Researcher: An arginine on a strand of the target, small ribosomal subunit protein bS16 from Gammaproteobacteria, sits between acidic side chains from a nanobody's CDR1 and CDR2.

The target is: MVKIRLSRGGAKGRPFYHIIVTDGRNARDGRNIERVGYFNPIAAGKDVRLELDTAKVKAWVEKGAQMTEKVKSLYKEANKKAA

The starting nanobody is: QVQLQESGGGLVQAGGSLRLSCAASGRIRGIDAGGWYRQAPGKEREFVATIDRDGGTYYADSVKGRFTISRDNAKNTVYLQMNSLKPEDTAVYYCAAVVEEYDESMGGYDLADYWGQGTQVTVSS

Predicted complex (target, then binder):
């Protein structure tokens, strides 16, 4: 099953999350098919909070990929910015 | 549903101390990262401190040496010990956390972020 989910990145004490497409239900940070964005949940000031390739996400979802609840929220957020 | 509950704010004299707590409740396996932000009247929200799952910390220069972030994984709680408080530390303090929460639609745990409602810290001269 292909999933779109957050994966931990960033420096020590400075959490930063990749938004990735993965294959496999049980893989912890498992096989990364493709990185489609990033998310900084504690962004402040001029920090970039969210970058997401919404076209790639849409294409994967049309092929049956499933988004986690958080990724669904970020996808909606990214699409509103494009409006 | 996951909630973050802040506590420990209040009024304190300059030079005093306060300890803020941020407890995560709900169906979570743990906190991946926790952090504190603050916003003074008329200013933008600013970063204060973060702690990651392995205990790594990072601080804003303005609080380094005075504030200490810590965590209790058994209680799913993040703390901010604030010492040597100054009037310029007056602000609403917000907790933020990335947690491993149960995702009903995926049938397993996954990462999600949450923010608390904020707690007021006022430091009088």
């Amino acid at each position: 099953m292909v999933k779109i989910r957050l994966s931990r990145g960033g420096a020590k004490g400075r959490p930063f999350y990749h938004i990735i497409v993965t294959d496999g239900r049980n893989a912890r940070d498992g096989r990364n098919i493709e990185r489609v964005g990033y998310f900084n949940p504690i962004a402040a000031g001029k920090d970039v909070r969210l970058e997401l390739d919404t076209a790639k996400v849409k294409a994967w979802v049309e092929k049956g990929a499933q988004m986690t609840e958080k990724v669904k929220s970020l996808y909606k957020e990214a699409n509103k910015k494009a409006a | 549903q996951v909630q973050l509950q802040e506590s420990g704010g209040g009024l304190v004299q300059a030079g005093g101390s306060l300890r803020l707590s941020c407890a995560a409740s709900g169906r979570i396996r743990g906190i991946d990262a926790g952090g504190w932000y603050r916003q003074a009247p008329g200013k933008e929200r600013e970063f204060v401190a973060t702690i990651d799952r392995d205990g790594g910390t990072y601080y804003a220069d303005s609080v380094k040496g005075r504030f200490t972030i810590s965590r209790d994984n058994a209680k799913n709680t993040v703390y901010l010990q604030m010492n040597s408080l100054k009037p310029e530390d007056t602000a609403v303090y917000y907790c933020a956390a990335v947690v491993e929460e149960y995702d009903e639609s995926m049938g397993g745990y996954d990462l999600a972020d949450y923010w608390g409602q904020g707690t007021q810290v006022t430091v009088s001269s």

How should I read the mutations?

Modeller: Each changes the best design so far, numbered sequentially rather than by an antibody scheme. Every structure and binding outcome here is predicted, not measured.

Researcher: What does D32S do? This CDR1 aspartate forms a salt bridge with that target arginine, Arg8, and a hydrogen bond with target Tyr17.

Modeller: The modelled interaction gets weaker, so Asp32 stays. No reliable pose emerges, but a neutral serine presumably cannot replace the pairing with Arg8.

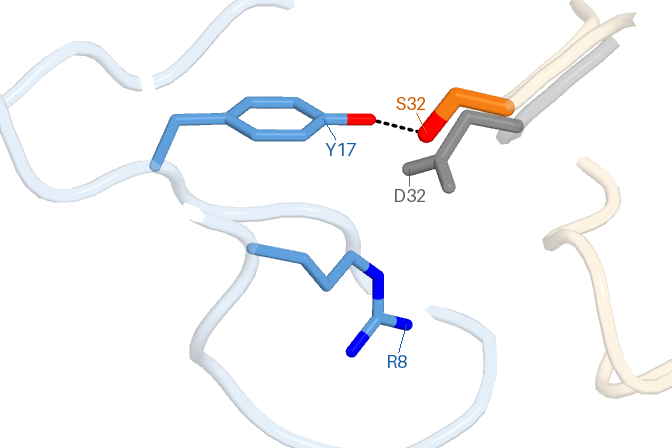
D32S beside target Arg8 and Tyr17, with the old side chain gray, the new one orange and target residues blue. Throughout, dashed lines are the polar contacts of just the one model drawn; the discussion ignores those that don't recur across predictions.

Researcher: And Y58E in CDR2, where the tyrosine rests on target Gly13 and Arg14?

Modeller: Predicted strength is about the same, and Tyr58 stays. Glutamate touches only Gly13, forming no salt bridge with Arg14, and binder Tyr37 loses its hydrogen bond to the backbone of target Ile42. The ring seems to contribute little.

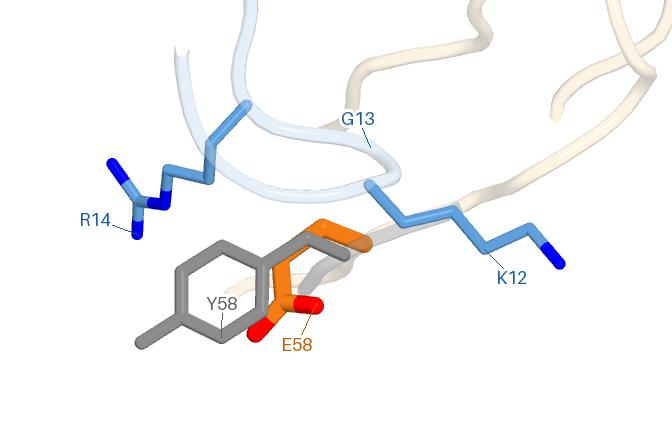
Y58E with target Lys12, Gly13 and Arg14.

Researcher: Val98 in CDR3 lies against target Tyr17 and Pro41. What about V98K?

Modeller: The modelled interaction becomes much weaker, so valine remains. The variant has no dependable pose; burying a long, charged side chain in this largely nonpolar patch is probably costly.

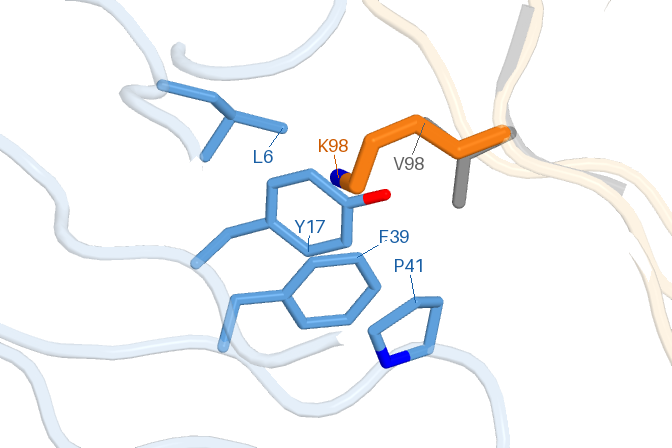
V98K laid onto the earlier design's pose, with target Leu6, Tyr17, Phe39 and Pro41.

Researcher: Ala96 in CDR3 has no consistent target contact. How does A96Y fare?

Modeller: It strengthens the modelled interaction and is carried forward. Tyr96 reaches target Pro41, and aromatic rings often pack well against proline. That apparently outweighs binder Tyr37 losing its contacts with target Ile42, and binder Thr50 leaving target Pro15.

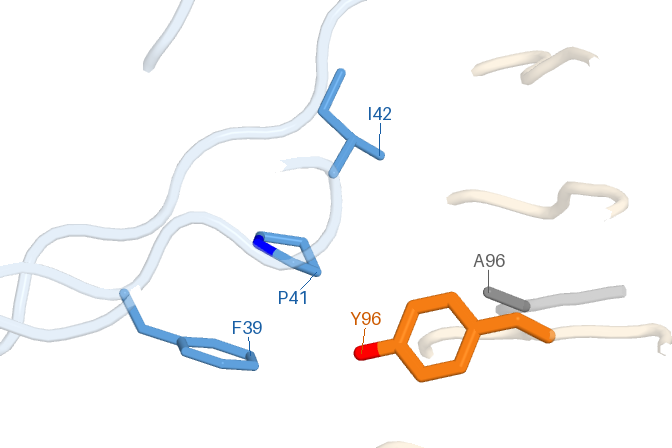
A96Y with target Phe39, Pro41 and Ile42.

Researcher: Asp52 in CDR2 pairs with target Arg8, touches target Gly13 and hydrogen-bonds to its backbone. What follows from D52E?

Modeller: The modelled interaction holds level, so Asp52 stays. Glutamate keeps the salt bridge and hydrogen bond while the pose shifts: binder Tyr58 reaches target Lys12, for example, and binder Ala33 leaves target Pro15. The shift may absorb the extra length.

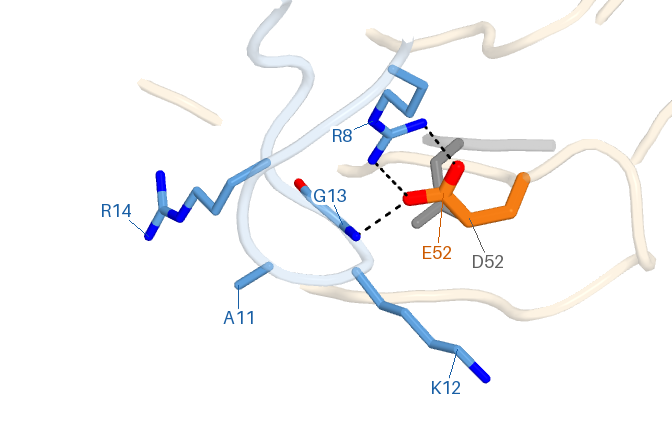
D52E with target Arg8 and the loop from Ala11 to Arg14.

Researcher: Binder Tyr58 now touches target Arg14 and Ile42. What happens with Y58G?

Modeller: Predicted strength hardly moves, and the mutation is not kept. Gly58 only grazes target Gly13, while binder Thr50 trades its hydrogen bond there for contact with target Pro15. The whole side chain appears dispensable.

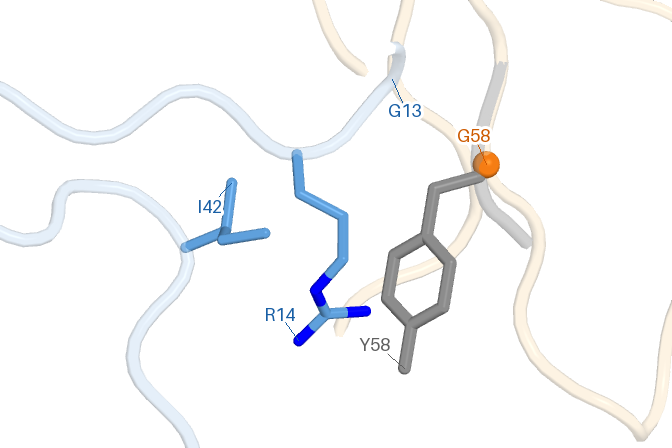
Y58G with target Gly13, Arg14 and Ile42.

Researcher: And Y58F, which removes just that tyrosine's hydroxyl?

Modeller: Again the modelled interaction is essentially unchanged, and tyrosine stays. Phe58 lies on target Gly13 and Arg14. With an acid, a glycine and a plain ring all tolerated, this position seems undemanding.

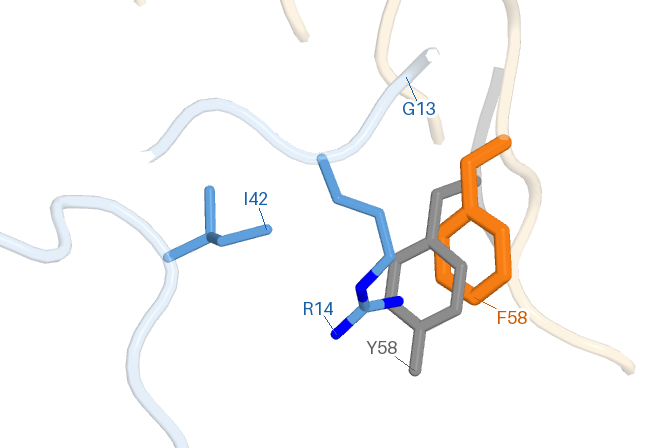
Y58F with target Gly13, Arg14 and Ile42.

Researcher: Met106 in CDR3 contacts target Lys3 and Gln66. What does the round with M106Y show?

Modeller: A weaker modelled interaction, so methionine remains. Tyr106 packs against Lys3 and hydrogen-bonds to it, and binder Asp110 gains packing with target Arg5. Losing Gln66 is not a clear explanation, given those gains.

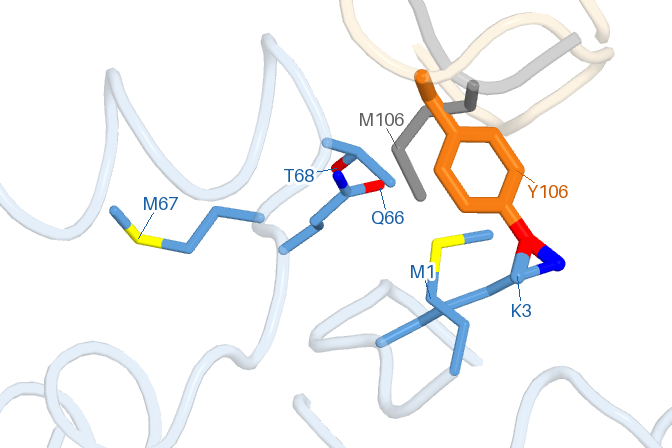
M106Y with target Lys3, Gln66 and Thr68.

Researcher: Thr50 in CDR2 hydrogen-bonds to the backbone of target Gly13. What about T50I?

Modeller: The modelled interaction gets stronger, and T50I joins A96Y in the best design so far. Isoleucine gives up the hydrogen bond and settles against target Pro15 and Ile42, while binder Asp54 reaches target Lys12. A hydrocarbon side chain probably suits the proline and isoleucine better than a hydroxyl does.

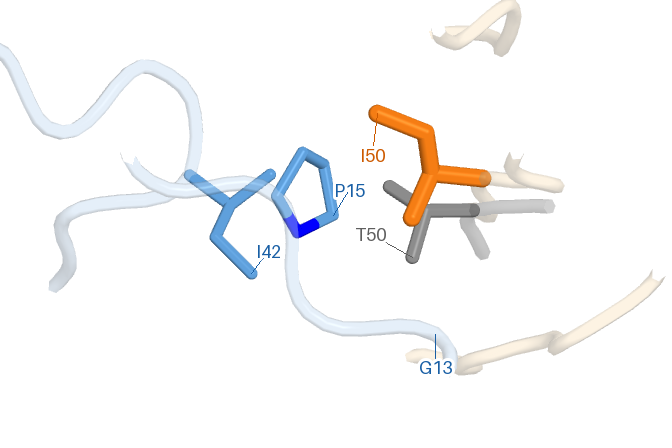
T50I with target Gly13, Pro15 and Ile42.

Researcher: Leu111 in CDR3 sits against target Leu6 and Tyr17. How does L111Y compare?

Modeller: It weakens the modelled interaction and is dropped. Tyrosine keeps those neighbours and adds target Arg8, but binder Arg53 comes near that like charge and binder Phe47 loses target Ile42. The larger ring may disturb the surrounding fit.

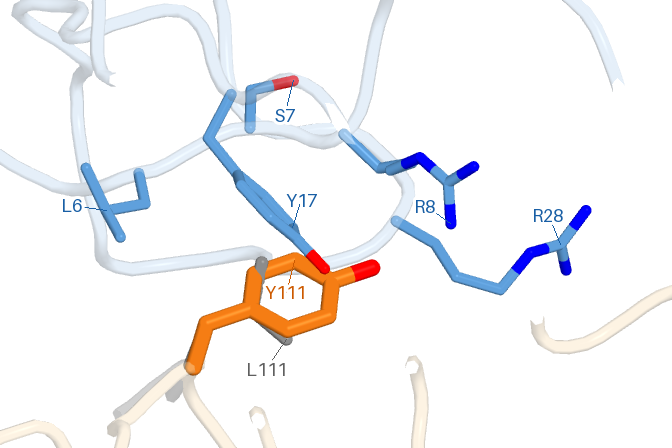
L111Y with target Leu6, Arg8 and Tyr17.

Researcher: What of I50L, an isomer swap where binder Ile50 meets target Pro15 and Ile42?

Modeller: The modelled interaction is far weaker, so Ile50 stays. Leucine touches the same residues, and binder Asp52 and Tyr58 even gain hydrogen bonds to the target backbone. The contacts don't explain the loss; branching near the backbone, shared by threonine and isoleucine, might matter.

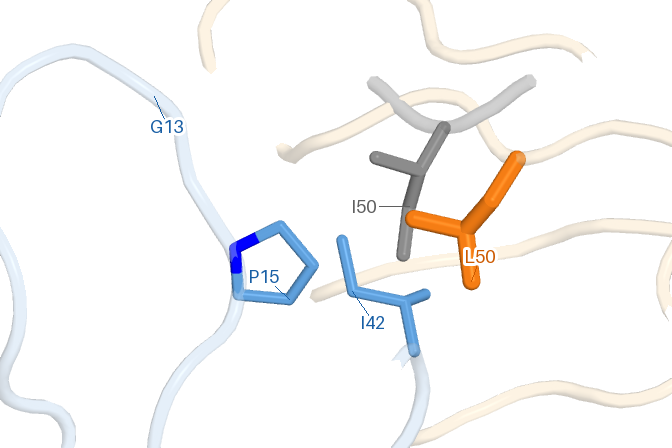
I50L with target Gly13, Pro15 and Ile42.

Researcher: Asp113 in CDR3 lies against target Lys70 in a salt bridge. What does D113P do?

Modeller: It greatly weakens the modelled interaction and is discarded. Proline touches target Leu6 and Lys70 without the salt bridge, and binder Asp110 loses target Thr68. The missing charge, proline's backbone constraint or both could be responsible.

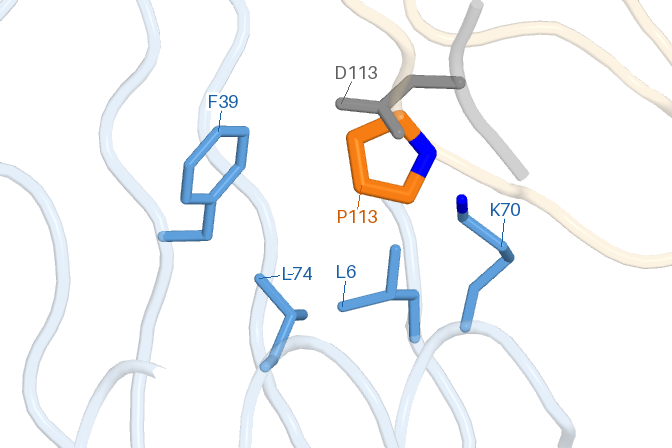
D113P with target Leu6, Phe39, Lys70 and Leu74.

Researcher: Binder Asp32 pairs with target Arg8, and both hydrogen-bonds to and packs against target Tyr17. What happens with D32E?

Modeller: The modelled interaction gets much weaker, and aspartate is retained. Glutamate keeps the salt bridge but loses Tyr17, while binder Asp54 leaves target Lys12. Together with the serine result, this suggests that both charge and short reach matter.

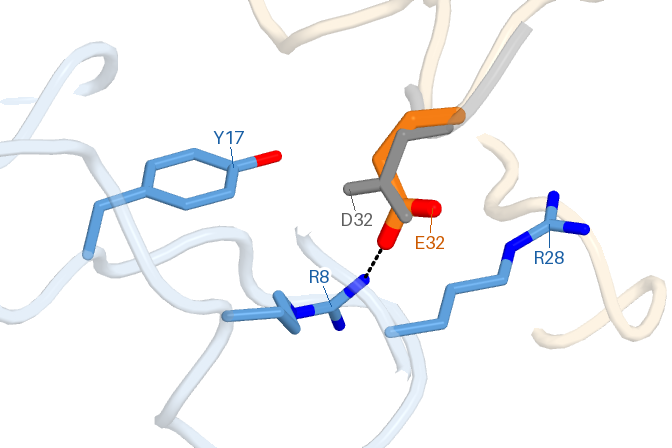
D32E with target Arg8, Tyr17 and Arg28.

Researcher: Gly56 in CDR2 only brushes target Lys12 and Gly13. And G56Q?

Modeller: Glycine stays, because the modelled interaction weakens. Glutamine rests on Lys12, but binder Asp54 loses that contact and binder Arg53 approaches target Arg8. Repulsion between the arginines may contribute.

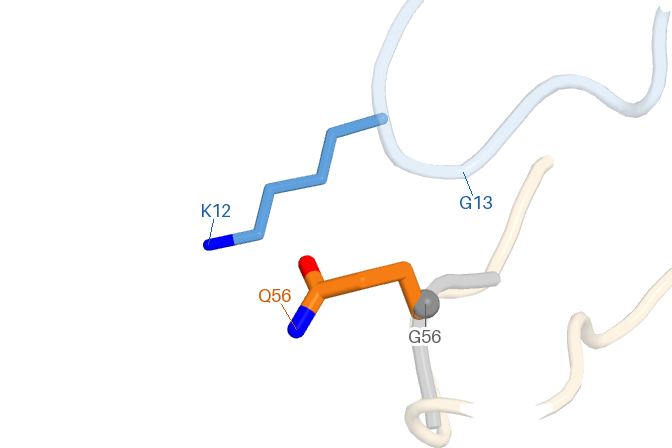
G56Q with target Lys12 and Gly13.

Researcher: Asp110 in CDR3 forms a salt bridge with target Arg5 and touches target Thr68. What about D110S?

Modeller: There is no real change in the modelled interaction, so Asp110 stays. Serine keeps Thr68 without the salt bridge, suggesting that aspartate's pairing brings little net benefit.

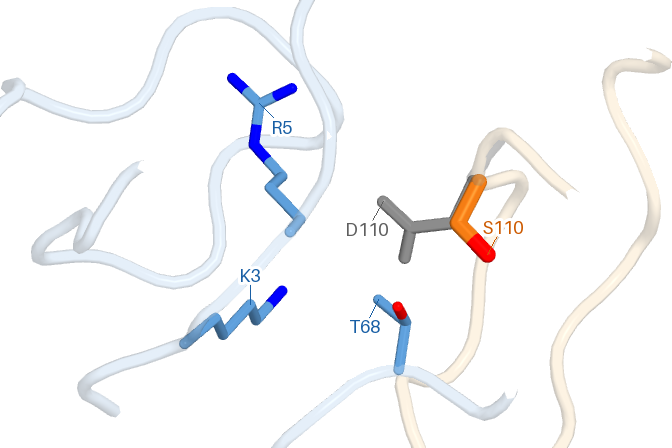
D110S with target Lys3, Arg5 and Thr68.

Researcher: How does Y96I fare, where the binder's ring meets target Pro41?

Modeller: The modelled interaction turns weaker, and Tyr96 is kept. Isoleucine still touches Pro41, but binder Tyr37 moves its hydrogen bond from the backbone of Pro41 to that of target Ile42, which binder Tyr58 no longer touches. A flat ring probably covers the proline better.

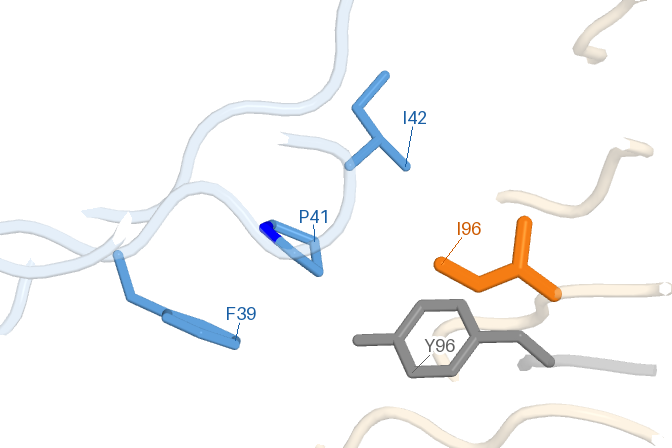
Y96I with target Phe39, Pro41 and Ile42.

Researcher: And D110K, replacing the aspartate beside target Arg5 and Thr68?

Modeller: This round gives a far weaker modelled interaction, and lysine is rejected. No trustworthy pose is available, but repulsion from Arg5 would explain why reversing the charge costs so much more than removing it.

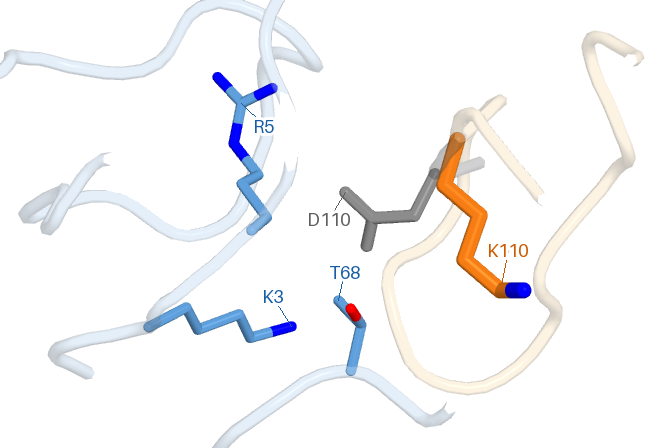
D110K with target Lys3, Arg5 and Thr68.

Researcher: Binder Met106 now touches target Met1, Lys3 and Gln66. What does M106F do?

Modeller: The modelled interaction stays about level, so methionine remains. Phe106 contacts target Lys3 and Thr68, and its backbone hydrogen-bonds to Lys3. A ring seems to fit, pointing to the hydroxyl as tyrosine's problem, although that round preceded T50I.

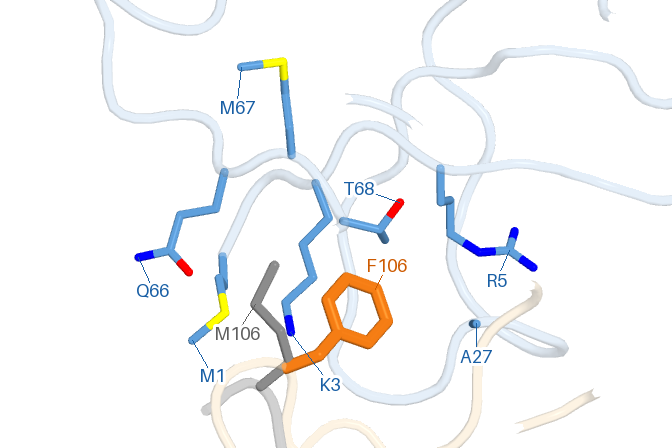
M106F with target Met1, Lys3, Gln66 and Thr68.

Researcher: What about D110E, lengthening the acid that meets target Arg5 and Thr68?

Modeller: The modelled interaction grows stronger, and the mutation is kept. Glutamate retains both partners. Binder Met106 gains Thr68 and a backbone hydrogen bond to target Lys3, while binder Asp54 loses target Lys12. Since serine matches aspartate, the longer reach may make the salt bridge more useful or let CDR3 settle better.

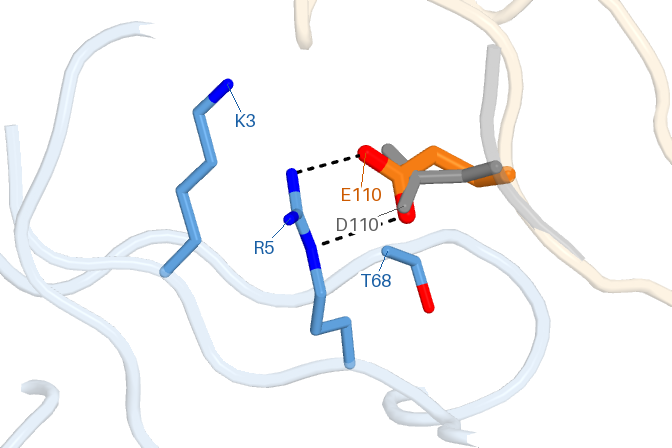
D110E with target Lys3, Arg5 and Thr68.

Researcher: Which design is best overall?

Modeller: T50I/A96Y/D110E. Its modelled interaction is much stronger than the starting design's, with moderate confidence in the predicted interface.

Its sequence is: QVQLQESGGGLVQAGGSLRLSCAASGRIRGIDAGGWYRQAPGKEREFVAIIDRDGGTYYADSVKGRFTISRDNAKNTVYLQMNSLKPEDTAVYYCYAVVEEYDESMGGYELADYWGQGTQVTVSS

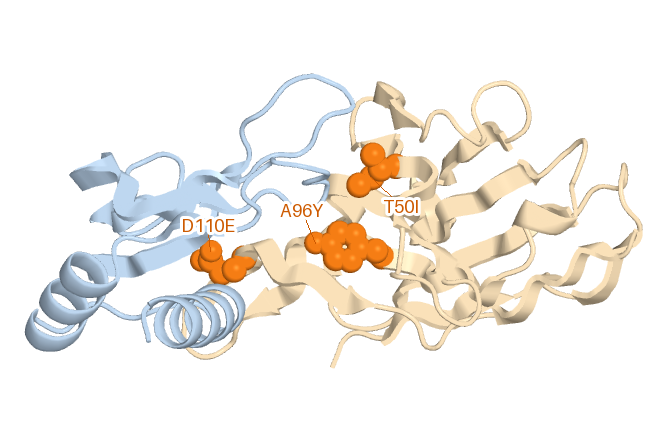
The whole final complex, with the target pale blue, the binder pale orange and the side chains of T50I/A96Y/D110E as orange spheres.

Researcher: So what does this target want from a binder?

Modeller: The predictions favor acids of suitable length facing its basic residues: binder Asp32 and either acid at 52 for target Arg8, Glu110 for target Arg5, and Asp113 for target Lys70. They also favor closely fitted packing: binder Ile50 on target Pro15 and Ile42, Tyr96 on target Pro41, and Val98 and Leu111 around target Tyr17.

Binder position 58 is permissive, and 106 accepts methionine or phenylalanine. The predictions disfavor lysine at binder positions 98 and 110, proline at 113, tyrosine at 106 and 111, glutamine at 56 and serine at 32. Even the conservative D32E and I50L are predicted to cost heavily, so shape appears to matter alongside chemical class.